Engineer: What is the target, and where does the binder sit?

Analyst: It is a DUF6877 domain-containing protein from Bacillales, possibly just one domain of it. The site covers helical surfaces and neighbouring loops, mixing hydrophobic and charged side chains.

Engineer: Here is the target sequence: MTKQQVDQAISELISEYVFPFEALVDVHTRLLGCTGVHYAAQQLRYLQNLVNAGMAKKRGETIES

The starting binder is an antibody Fv: VH: QVQLVQSGAEVKKPGSSVKVSCKASGGKDYDDIWSWVRQAPGQGLEWMGWIEEAIGSQNYAQKFQGRVIITADESSNTAYMELNSLKSEDTAVYYCAKIFFELRVDGPYYLFVLFEIWGQGTMVTVSS VL: DIVLTQTPLSLPVSLGDQASISCRSSQSGRDSELGQLGHWYLQKPGQSPKLLIYKASNLASGVPDRFSGSGSGTDFTLKISRVEAEDLGVYFCSQLSSSLRFTFGAGTKLELK

Predicted complex (target, then binder):
């Protein structure tokens, strides 16, 4: 994946799911020092793993009666 | 056009507790972080704590640790702040606010965290 | 703990004056790198606080362009080119710490001489 593709995938994932606030702060801190696509891709996998583990809630799903 | 509407003013005695409610109305896809901020008469803003409703995680200001309980009810879209063991120094207007947070890619990455939406405030008076 | 120092605490002005308000954080390193400084809130008399400026220099919706913000790191400034009556009130800055706790500055009261 290119850096642009990784960045887009991170943005899409965050737009789709609510993540723990601490996790987003950590990803932001790590990406501030990021110079390569591989480290950015590790952050994307970290967020994907949180989704797969049920530690993120899908946005826009309201409990409608 | 999200609005936060808080419960009415309360008068309390020292040693008692207060529970203030904050209901969100209008719009959808609310940010999931509720925060409470208080303001004593003639004083500045004092952050009390936040709750991330969707995840169930919380954080409190050290000053209020052990006295404040912040909860949220997803089904009614309402947050609550309970402050226990009230003292006269707790006389203040209590605001709820929604914290908007977002990690954006706009060239560099940046974390967007701010108090975007505020309730009207609830006056709590603690007097003997 | 983080201390946000706002100066001045009181700023008496005449209408049409320029005004300048500063916010300095005692925090450095990771907290300044989070970019959680440079947000300003205005509380008009009898009202709730409202977002005015975010991310140092961006005006919130409906904020007139006589307002401007600047700064980086631990030092941020809010300026009003020509004060109007509707600008009176208390200005607060805020910061999020690395322990994910918020702090507000003590506030700067913009008031008529």
């Amino acid at each position: 994946m290119t850096k642009q593709q990784v960045d887009q995938a991170i943005s899409e994932l965050i737009s789709e799911y609510v993540f723990p606030f601490e996790a987003l702060v950590d990803v932001h801190t790590r990406l501030l020092g990021c110079t390569g696509v591989h480290y950015a891709a590790q952050q994307l996998r970290y967020l994907q793993n949180l989704v797969n583990a049920g530690m993120a809630k899908k946005r826009g799903e309201t409990i409608e009666s | 056009q999200v609005q936060l509407v808080q419960s009415g003013a309360e008068v309390k005695k020292p040693g008692s507790s207060v529970k203030v409610s904050c209901k969100a109305s209008g719009g959808k896809d609310y940010d999931d972080i509720w925060s409470w901020v208080r303001q004593a008469p003639g004083q500045g803003l004092e952050w009390m704590g936040w709750i991330e409703e969707a995840i169930g995680s919380q954080n409190y200001a050290q000053k209020f640790q052990g006295r404040v309980i912040i909860t949220a009810d997803e089904s009614s879209n309402t947050a609550y702040m309970e402050l226990n063991s009230l003292k006269s120094e707790d006389t203040a207007v209590y605001y709820c606010a929604k914290i908007f947070f977002e990690l954006r890619v706009d060239g560099p990455y940046y974390l967007f965290v701010l108090f975007e939406i505020w309730g009207q405030g609830t006056m709590v008076t603690v007097s003997s | 703990d983080i201390v946000l120092t706002q100066t001045p605490l009181s700023l008496p002005v005449s209408l049409g004056d320029q005004a300048s308000i500063s916010c300095r954080s005692s925090q450095s390193g990771r907290d300044s790198e989070l970019g959680q400084l440079g947000h300003w809130y205005l509380q008009k008399p009898g009202q709730s606080p409202k977002l005015l400026i975010y991310k140092a220099s961006n005006l919130a919706s409906g904020v007139p362009d006589r307002f401007s913000g600047s700064g980086s790191g631990t030092d941020f400034t809010l300026k009003i080119s020509r004060v109007e009556a509707e600008d009176l009130g208390v200005y607060f800055c805020s910061q999020l710490s690395s322990s994910l706790r918020f702090t507000f500055g003590a506030g700067t009261k913009l008031e008529l001489k």

How should I read the results?

Analyst: All structures and shifts in binding are computed, and no measurement confirms them. Numbering runs sequentially along each chain, not by an antibody scheme. Binder residues carry VH or VL; the others are the target's. Each round is compared with the parent, the best design so far.

Engineer: What does VL L34G do in CDR-L1?

Analyst: Predicted binding is reduced. VL Leu34 only grazes His28 and Thr29, and the glycine variant has no reliable pose, so the cause is uncertain. Glycine might loosen the loop.

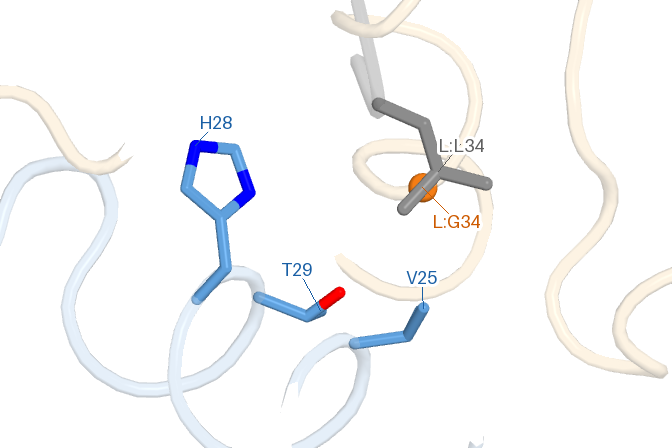
VL L34G near target Val25, His28 and Thr29, with the old side chain gray, the new one orange and target residues blue. Dashes in these pictures mark polar contacts in a single prediction; the text counts only contacts that most of the models share.

Engineer: And VH Y110E, in CDR-H3?

Analyst: The modelled interface improves, and this becomes the parent. Either side chain just brushes His28, so local contacts do not explain the gain. Elsewhere, VH Ile55 picks up Val18 and VH Tyr109 picks up Ile10, while VH Val113 and VL Leu100 lose Phe21.

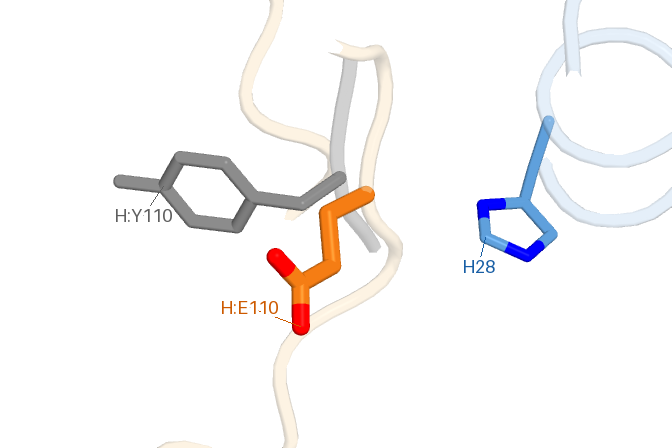
VH Y110E beside target His28.

Engineer: What about VH I55L, in CDR-H2?

Analyst: Predicted affinity falls, so isoleucine stays. Leucine keeps the packing against Val18, Phe19 and Pro20 and even adds Ala56. Its different branching may fit less well, but the contacts show no clear cause.

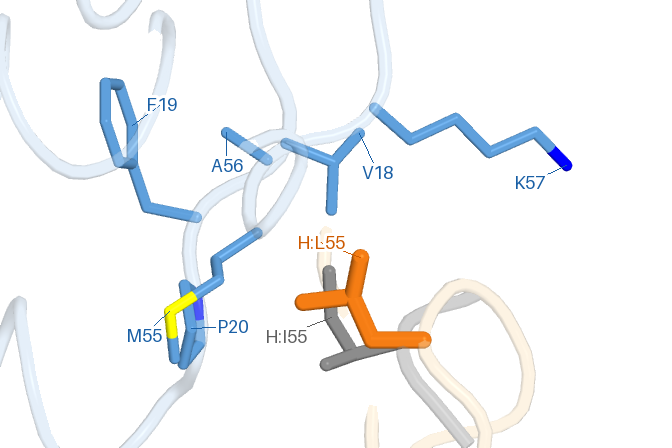
VH I55L with target Val18, Phe19, Pro20 and Ala56.

Engineer: How does VH E52S/E110L, across CDR-H2 and CDR-H3, fare?

Analyst: It scores far below the parent and is dropped. VH Glu52 ordinarily rests on Pro20 and Phe21 and hydrogen-bonds to the Phe21 backbone, despite the like charge of nearby Glu22. Serine may be too short for that job. However, the variant's pose is unreliable, and replacing VH Glu110 could also matter.

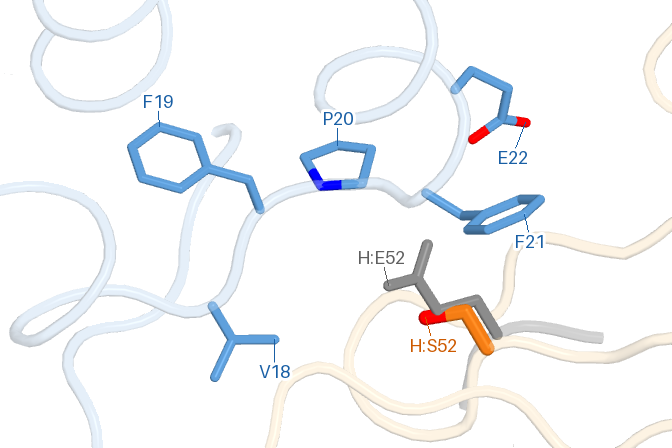
VH E52S near target Pro20, Phe21 and Glu22.

Engineer: What happens with VH I55F/F101Y, in the same two loops?

Analyst: Predicted binding is improved, and both swaps carry forward. The pose shifts, and VH Phe55 covers Val18, Phe19 and Pro20 while extending to Ala56 and Lys57. VH Tyr101 keeps the old ring's packing on Phe21 and Leu24, adds Pro20, and hydrogen-bonds to the backbone of Phe19 and Phe21. A broad ring and an added hydroxyl plausibly suit a loop offering both hydrophobic surface and exposed backbone, though neither swap can be credited alone.

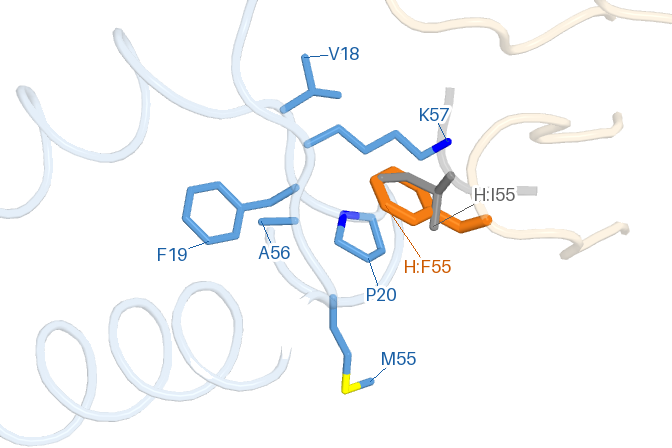
VH I55F with target Val18, Phe19, Pro20, Ala56 and Lys57.

Engineer: And VH L103K/L111I, both in CDR-H3?

Analyst: The pair is predicted to diminish binding and is set aside. VH Leu103 lies against Ile14, Leu24, Val27 and His28, whereas lysine retains only Ile14. VH Ile111 keeps Val25 and His28, adding Leu24 and a backbone hydrogen bond to His28. A charge on this largely hydrophobic patch is the likelier problem, although the effects are not separated.

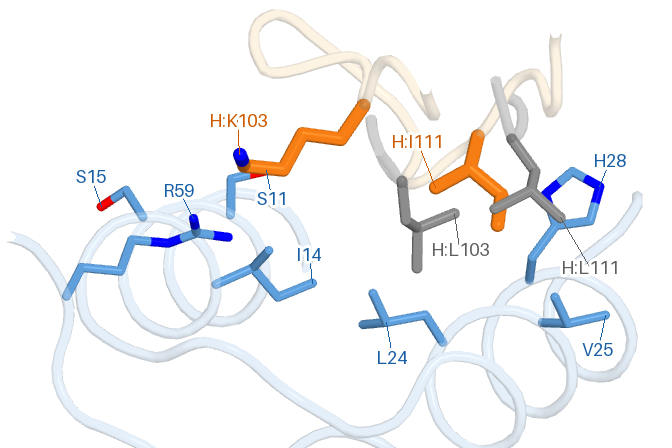
VH L103K/L111I with target Ile14, Leu24, Val25 and His28.

Engineer: What does VH G27V/D31E do in CDR-H1?

Analyst: Predicted binding is essentially unchanged, so the parent stands. VH position 27 has no lasting contact either way. VH Asp31 packs against Val18 and forms a salt bridge with Arg59, while the longer glutamate merely skims Val18. That bridge therefore seems dispensable here.

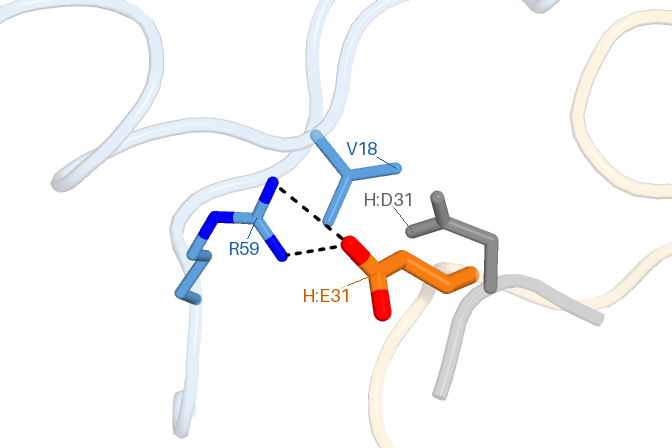
VH D31E near target Val18 and Arg59.

Engineer: How about VH F55H/L103F?

Analyst: The modelled interface deteriorates sharply, and neither is kept. VH His55 gains hydrogen bonds to the Val18 and Met55 backbone but gives up Ala56 and Lys57. VH Phe103 loses Leu24, and VH Tyr101 loses its bond to Phe19. The new polar contacts apparently cannot offset these losses, whichever swap causes more harm.

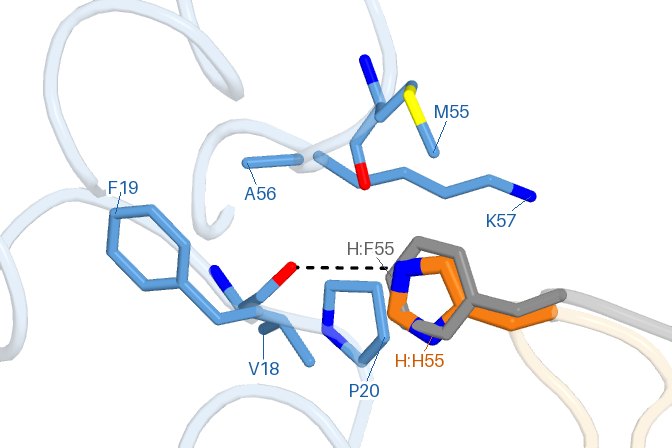
VH F55H with target Val18, Phe19, Pro20, Met55, Ala56 and Lys57.

Engineer: And VH F55G/E110L?

Analyst: Predicted affinity falls steeply, leaving the parent in place. Without a side chain, VH position 55 loses all its steady packing, and the bridge from VH Asp31 to Arg59 disappears too. VH Leu110, like glutamate, hardly meets His28. Removing the ring is a natural explanation, but VH E110L has now appeared in two large drops and may share the blame.

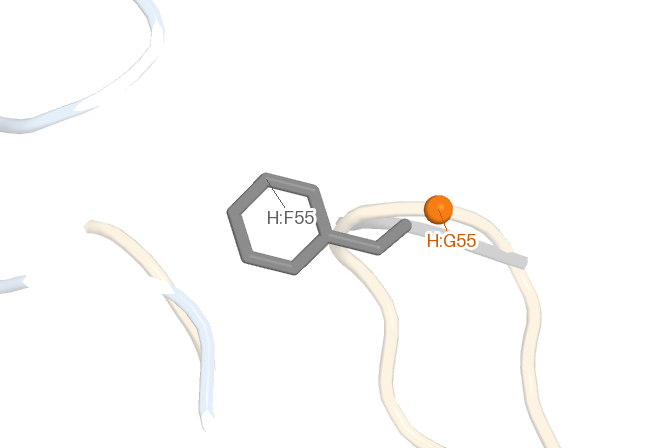
VH F55G, with the old binder overlaid on the new pose and no target residue near enough to draw.

Engineer: What about VH D29Q/V105L, in CDR-H1 and CDR-H3?

Analyst: It scores below the parent and is discarded. Glutamine loses the faint contact of VH Asp29 with Arg59. VH Val105 sits against Asp7, Ile10 and Ser11, while leucine misses Ser11; VH Tyr101 also loses Pro20, and VH Leu103 loses Leu24. The larger residue may seat the loop less well on the helix, though it is not tested alone.

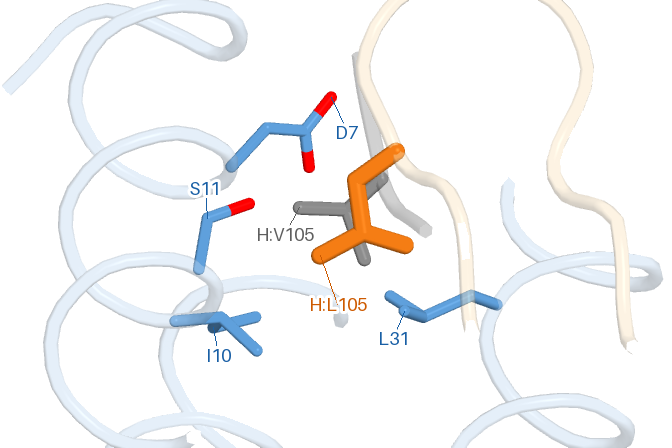
VH V105L with target Asp7, Ile10 and Ser11.

Engineer: How does VH K28F/L111T do, in those same loops?

Analyst: Predicted binding is greatly reduced, so the parent stays. VH Lys28 only brushes Ile63, and phenylalanine finds no steady partner. VH Thr111 keeps His28 but loses Val25, while VH Tyr101 loses Pro20 and its Phe19 bond. Threonine may be too small and polar to cover Val25, but either swap could contribute.

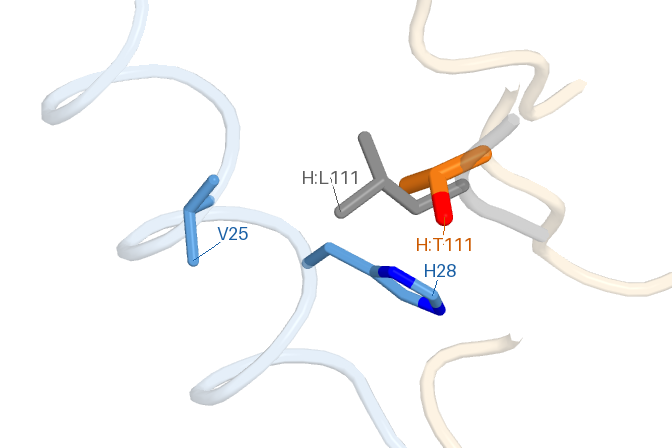
VH L111T beside target Val25 and His28.

Engineer: What of VL S98L, in CDR-L3?

Analyst: Predicted affinity falls, and serine remains. It has no stable target contact, and leucine only just reaches Thr29, while VH Tyr101 loses Pro20. The added hydrophobic bulk seems to find little to bury against.

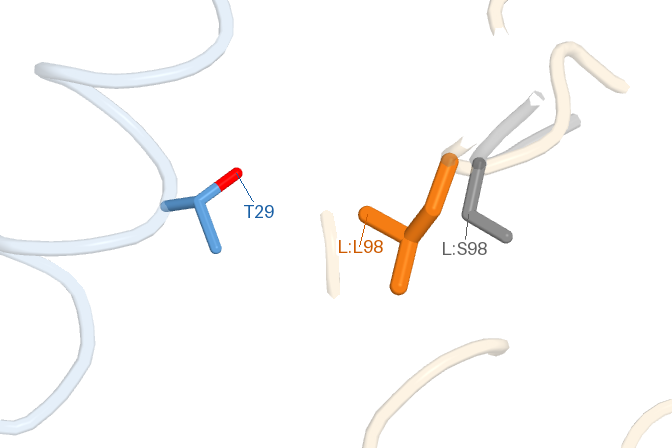
VL S98L near target Thr29.

Engineer: And VH Y109F with VL L100I, one in each CDR3?

Analyst: The modelled interface deteriorates, so both are dropped. VH Tyr109 hydrogen-bonds to Lys3 and Asp7 and, through backbone, to His28. Phenylalanine loses those bonds but packs more widely, adding Ile10, Ile14, Val27 and His28. VL Ile100 keeps leucine's partners, Phe21, Glu22 and Val25. The pose shifts, costing VH Phe55 its Ala56 contact and VH Tyr101 its Phe19 bond, which may outweigh the extra packing.

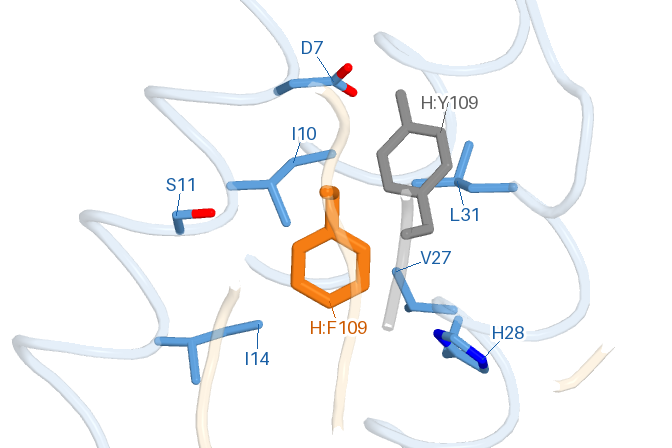
VH Y109F with target Asp7, Ile10, Ile14, Val27, His28 and Leu31.

Engineer: What does VL L34S/L100W do?

Analyst: It is predicted to diminish binding and is not retained. VL position 34 remains marginal, now skimming His28 and Leu32. VL Trp100 still meets Glu22 and Val25 but loses Phe21. Its large ring may not fit where leucine does, although the serine could also cost something.

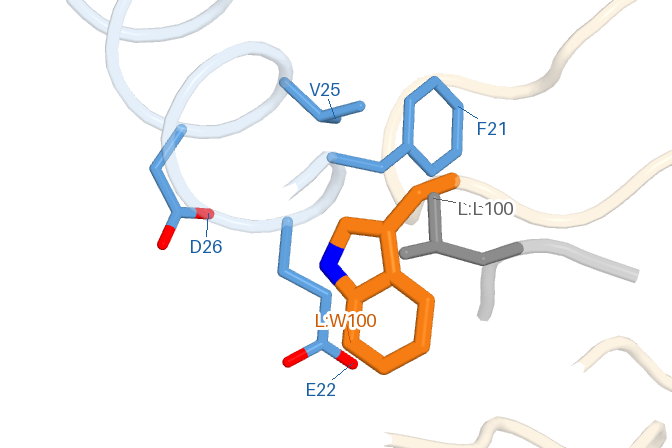
VL L100W with target Phe21, Glu22 and Val25.

Engineer: How about VH Y30N, in CDR-H1?

Analyst: Predicted binding holds about level, and the parent is kept. Tyrosine has no steady contact here and asparagine only grazes Arg59, consistent with a tolerant edge position.

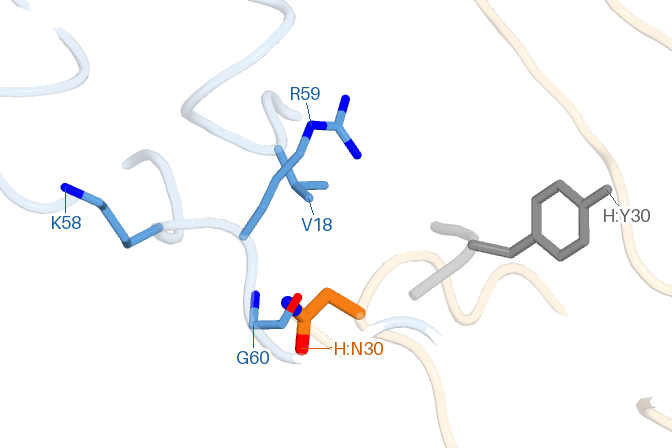
VH Y30N near target Lys58, Arg59 and Gly60, with the old binder overlaid on the new pose.

Engineer: And VH D29S/Y109V?

Analyst: Predicted affinity rises, making this the new parent. VH Ser29 drops the slight contact with Arg59. VH Val109 gives up tyrosine's hydrogen bonds and its packing on Asp7, resting instead on His28 and Leu31. The contacts do not account for the gain, and either swap may supply it. Those bonds appear unnecessary, so their loss alone is a doubtful explanation for the phenylalanine result.

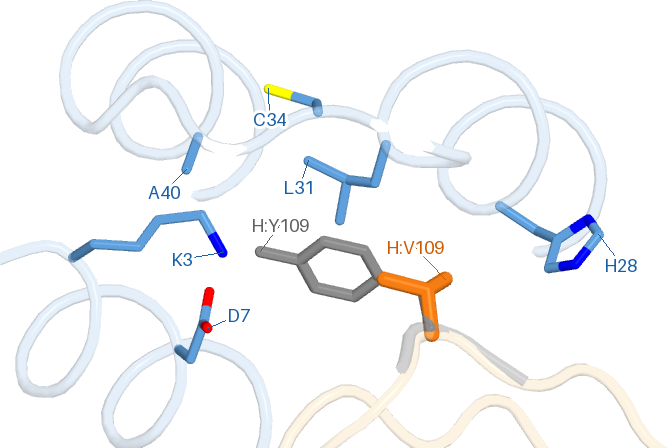
VH Y109V with target Lys3, Asp7, His28 and Leu31.

Engineer: What happens with VH E52Q?

Analyst: Predicted binding is about unchanged, so glutamate stays. Glutamine loses the packing on Pro20 and Phe21 but preserves the hydrogen bond to the Phe21 backbone, and VH Ser57 gains one to Glu22. Reach and hydrogen bonding may matter more here than charge.

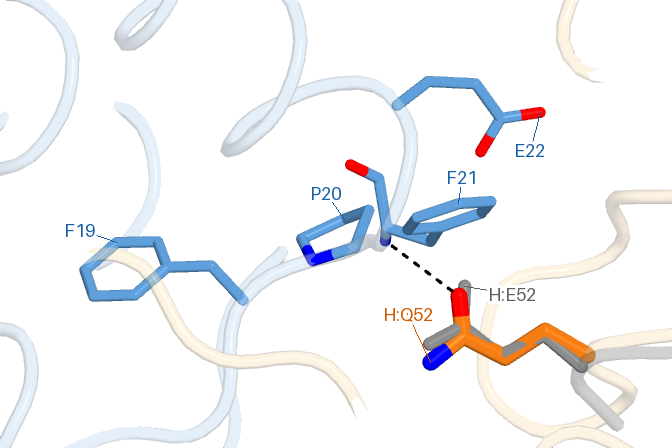
VH E52Q with target Pro20, Phe21 and Glu22.

Engineer: And combining them as VH Y30N/E52Q?

Analyst: It scores roughly level with the parent and is not adopted. VH Asn30 trades the contact tyrosine now makes with Lys57 for packing on Arg59 and a bond to the Gly60 backbone. VH Gln52 bonds to the backbone of both Phe19 and Phe21, while VH Tyr101 loses Pro20. The extra hydrogen bonds bring no clear predicted benefit.

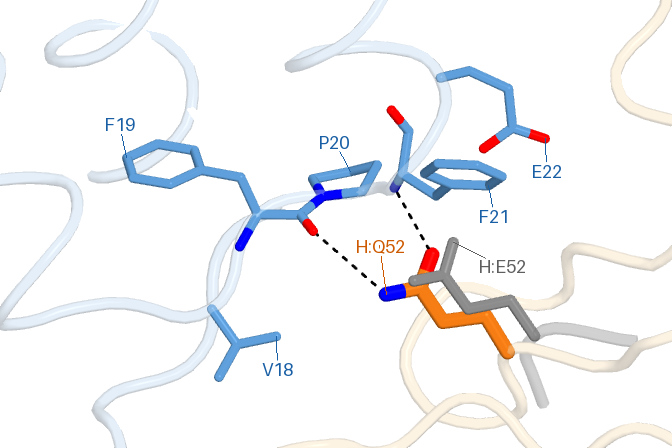
VH E52Q with target Phe19, Pro20 and Phe21.

Engineer: Which design is best overall?

Analyst: The one carrying VH D29S/I55F/F101Y/Y109V/Y110E. Its predicted binding is greatly improved over the start, and its interface is modelled with confidence.

Its sequence is: VH: QVQLVQSGAEVKKPGSSVKVSCKASGGKSYDDIWSWVRQAPGQGLEWMGWIEEAFGSQNYAQKFQGRVIITADESSNTAYMELNSLKSEDTAVYYCAKIFYELRVDGPVELFVLFEIWGQGTMVTVSS VL: DIVLTQTPLSLPVSLGDQASISCRSSQSGRDSELGQLGHWYLQKPGQSPKLLIYKASNLASGVPDRFSGSGSGTDFTLKISRVEAEDLGVYFCSQLSSSLRFTFGAGTKLELK

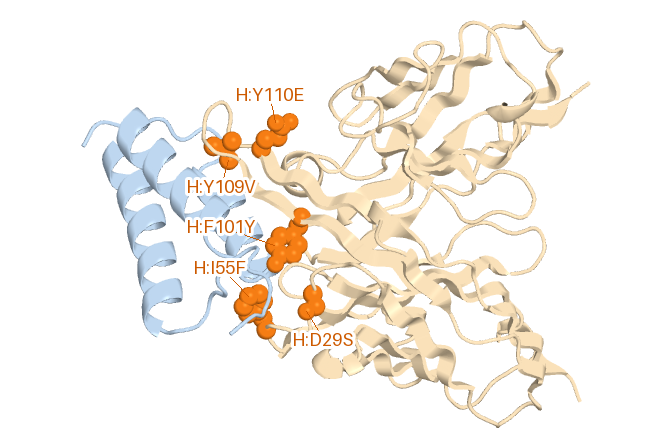
The whole final complex, with the target pale blue, the binder pale orange and side chains that differ from the start as orange spheres.

Engineer: So what does this target want from a binder?

Analyst: The predictions favor hydrophobic cover around Phe21, supplied by VH Ile33, VH Trp50, VH Tyr101, VH Val113 and VL Leu100. They also favor hydrogen bonds to that loop's backbone, from tyrosine at VH 101 and glutamate or glutamine at VH 52. Beside these, phenylalanine at VH 55 spans Val18 through Pro20 and reaches Ala56 and Lys57.

Along the helices, they favor medium-sized aliphatic side chains: VH Leu103 on Ile14, Leu24, Val27 and His28, VH Val105 near Ile10, VH Val109 on Leu31 and VH Leu111 on Val25. Glutamate is preferred at VH 110 despite little contact, while the CDR-H1 edge tolerates several changes.

The swaps to avoid, mostly judged in pairs, are leucine, histidine or glycine at VH 55, serine at VH 52, charge or an aromatic ring at VH 103, leucine at VH 110, threonine at VH 111, glycine at VL 34 and extra bulk at VH 105, VL 98 or VL 100. Added contacts alone do not reliably raise predicted affinity, especially when the hold on Phe19 through Phe21 slips.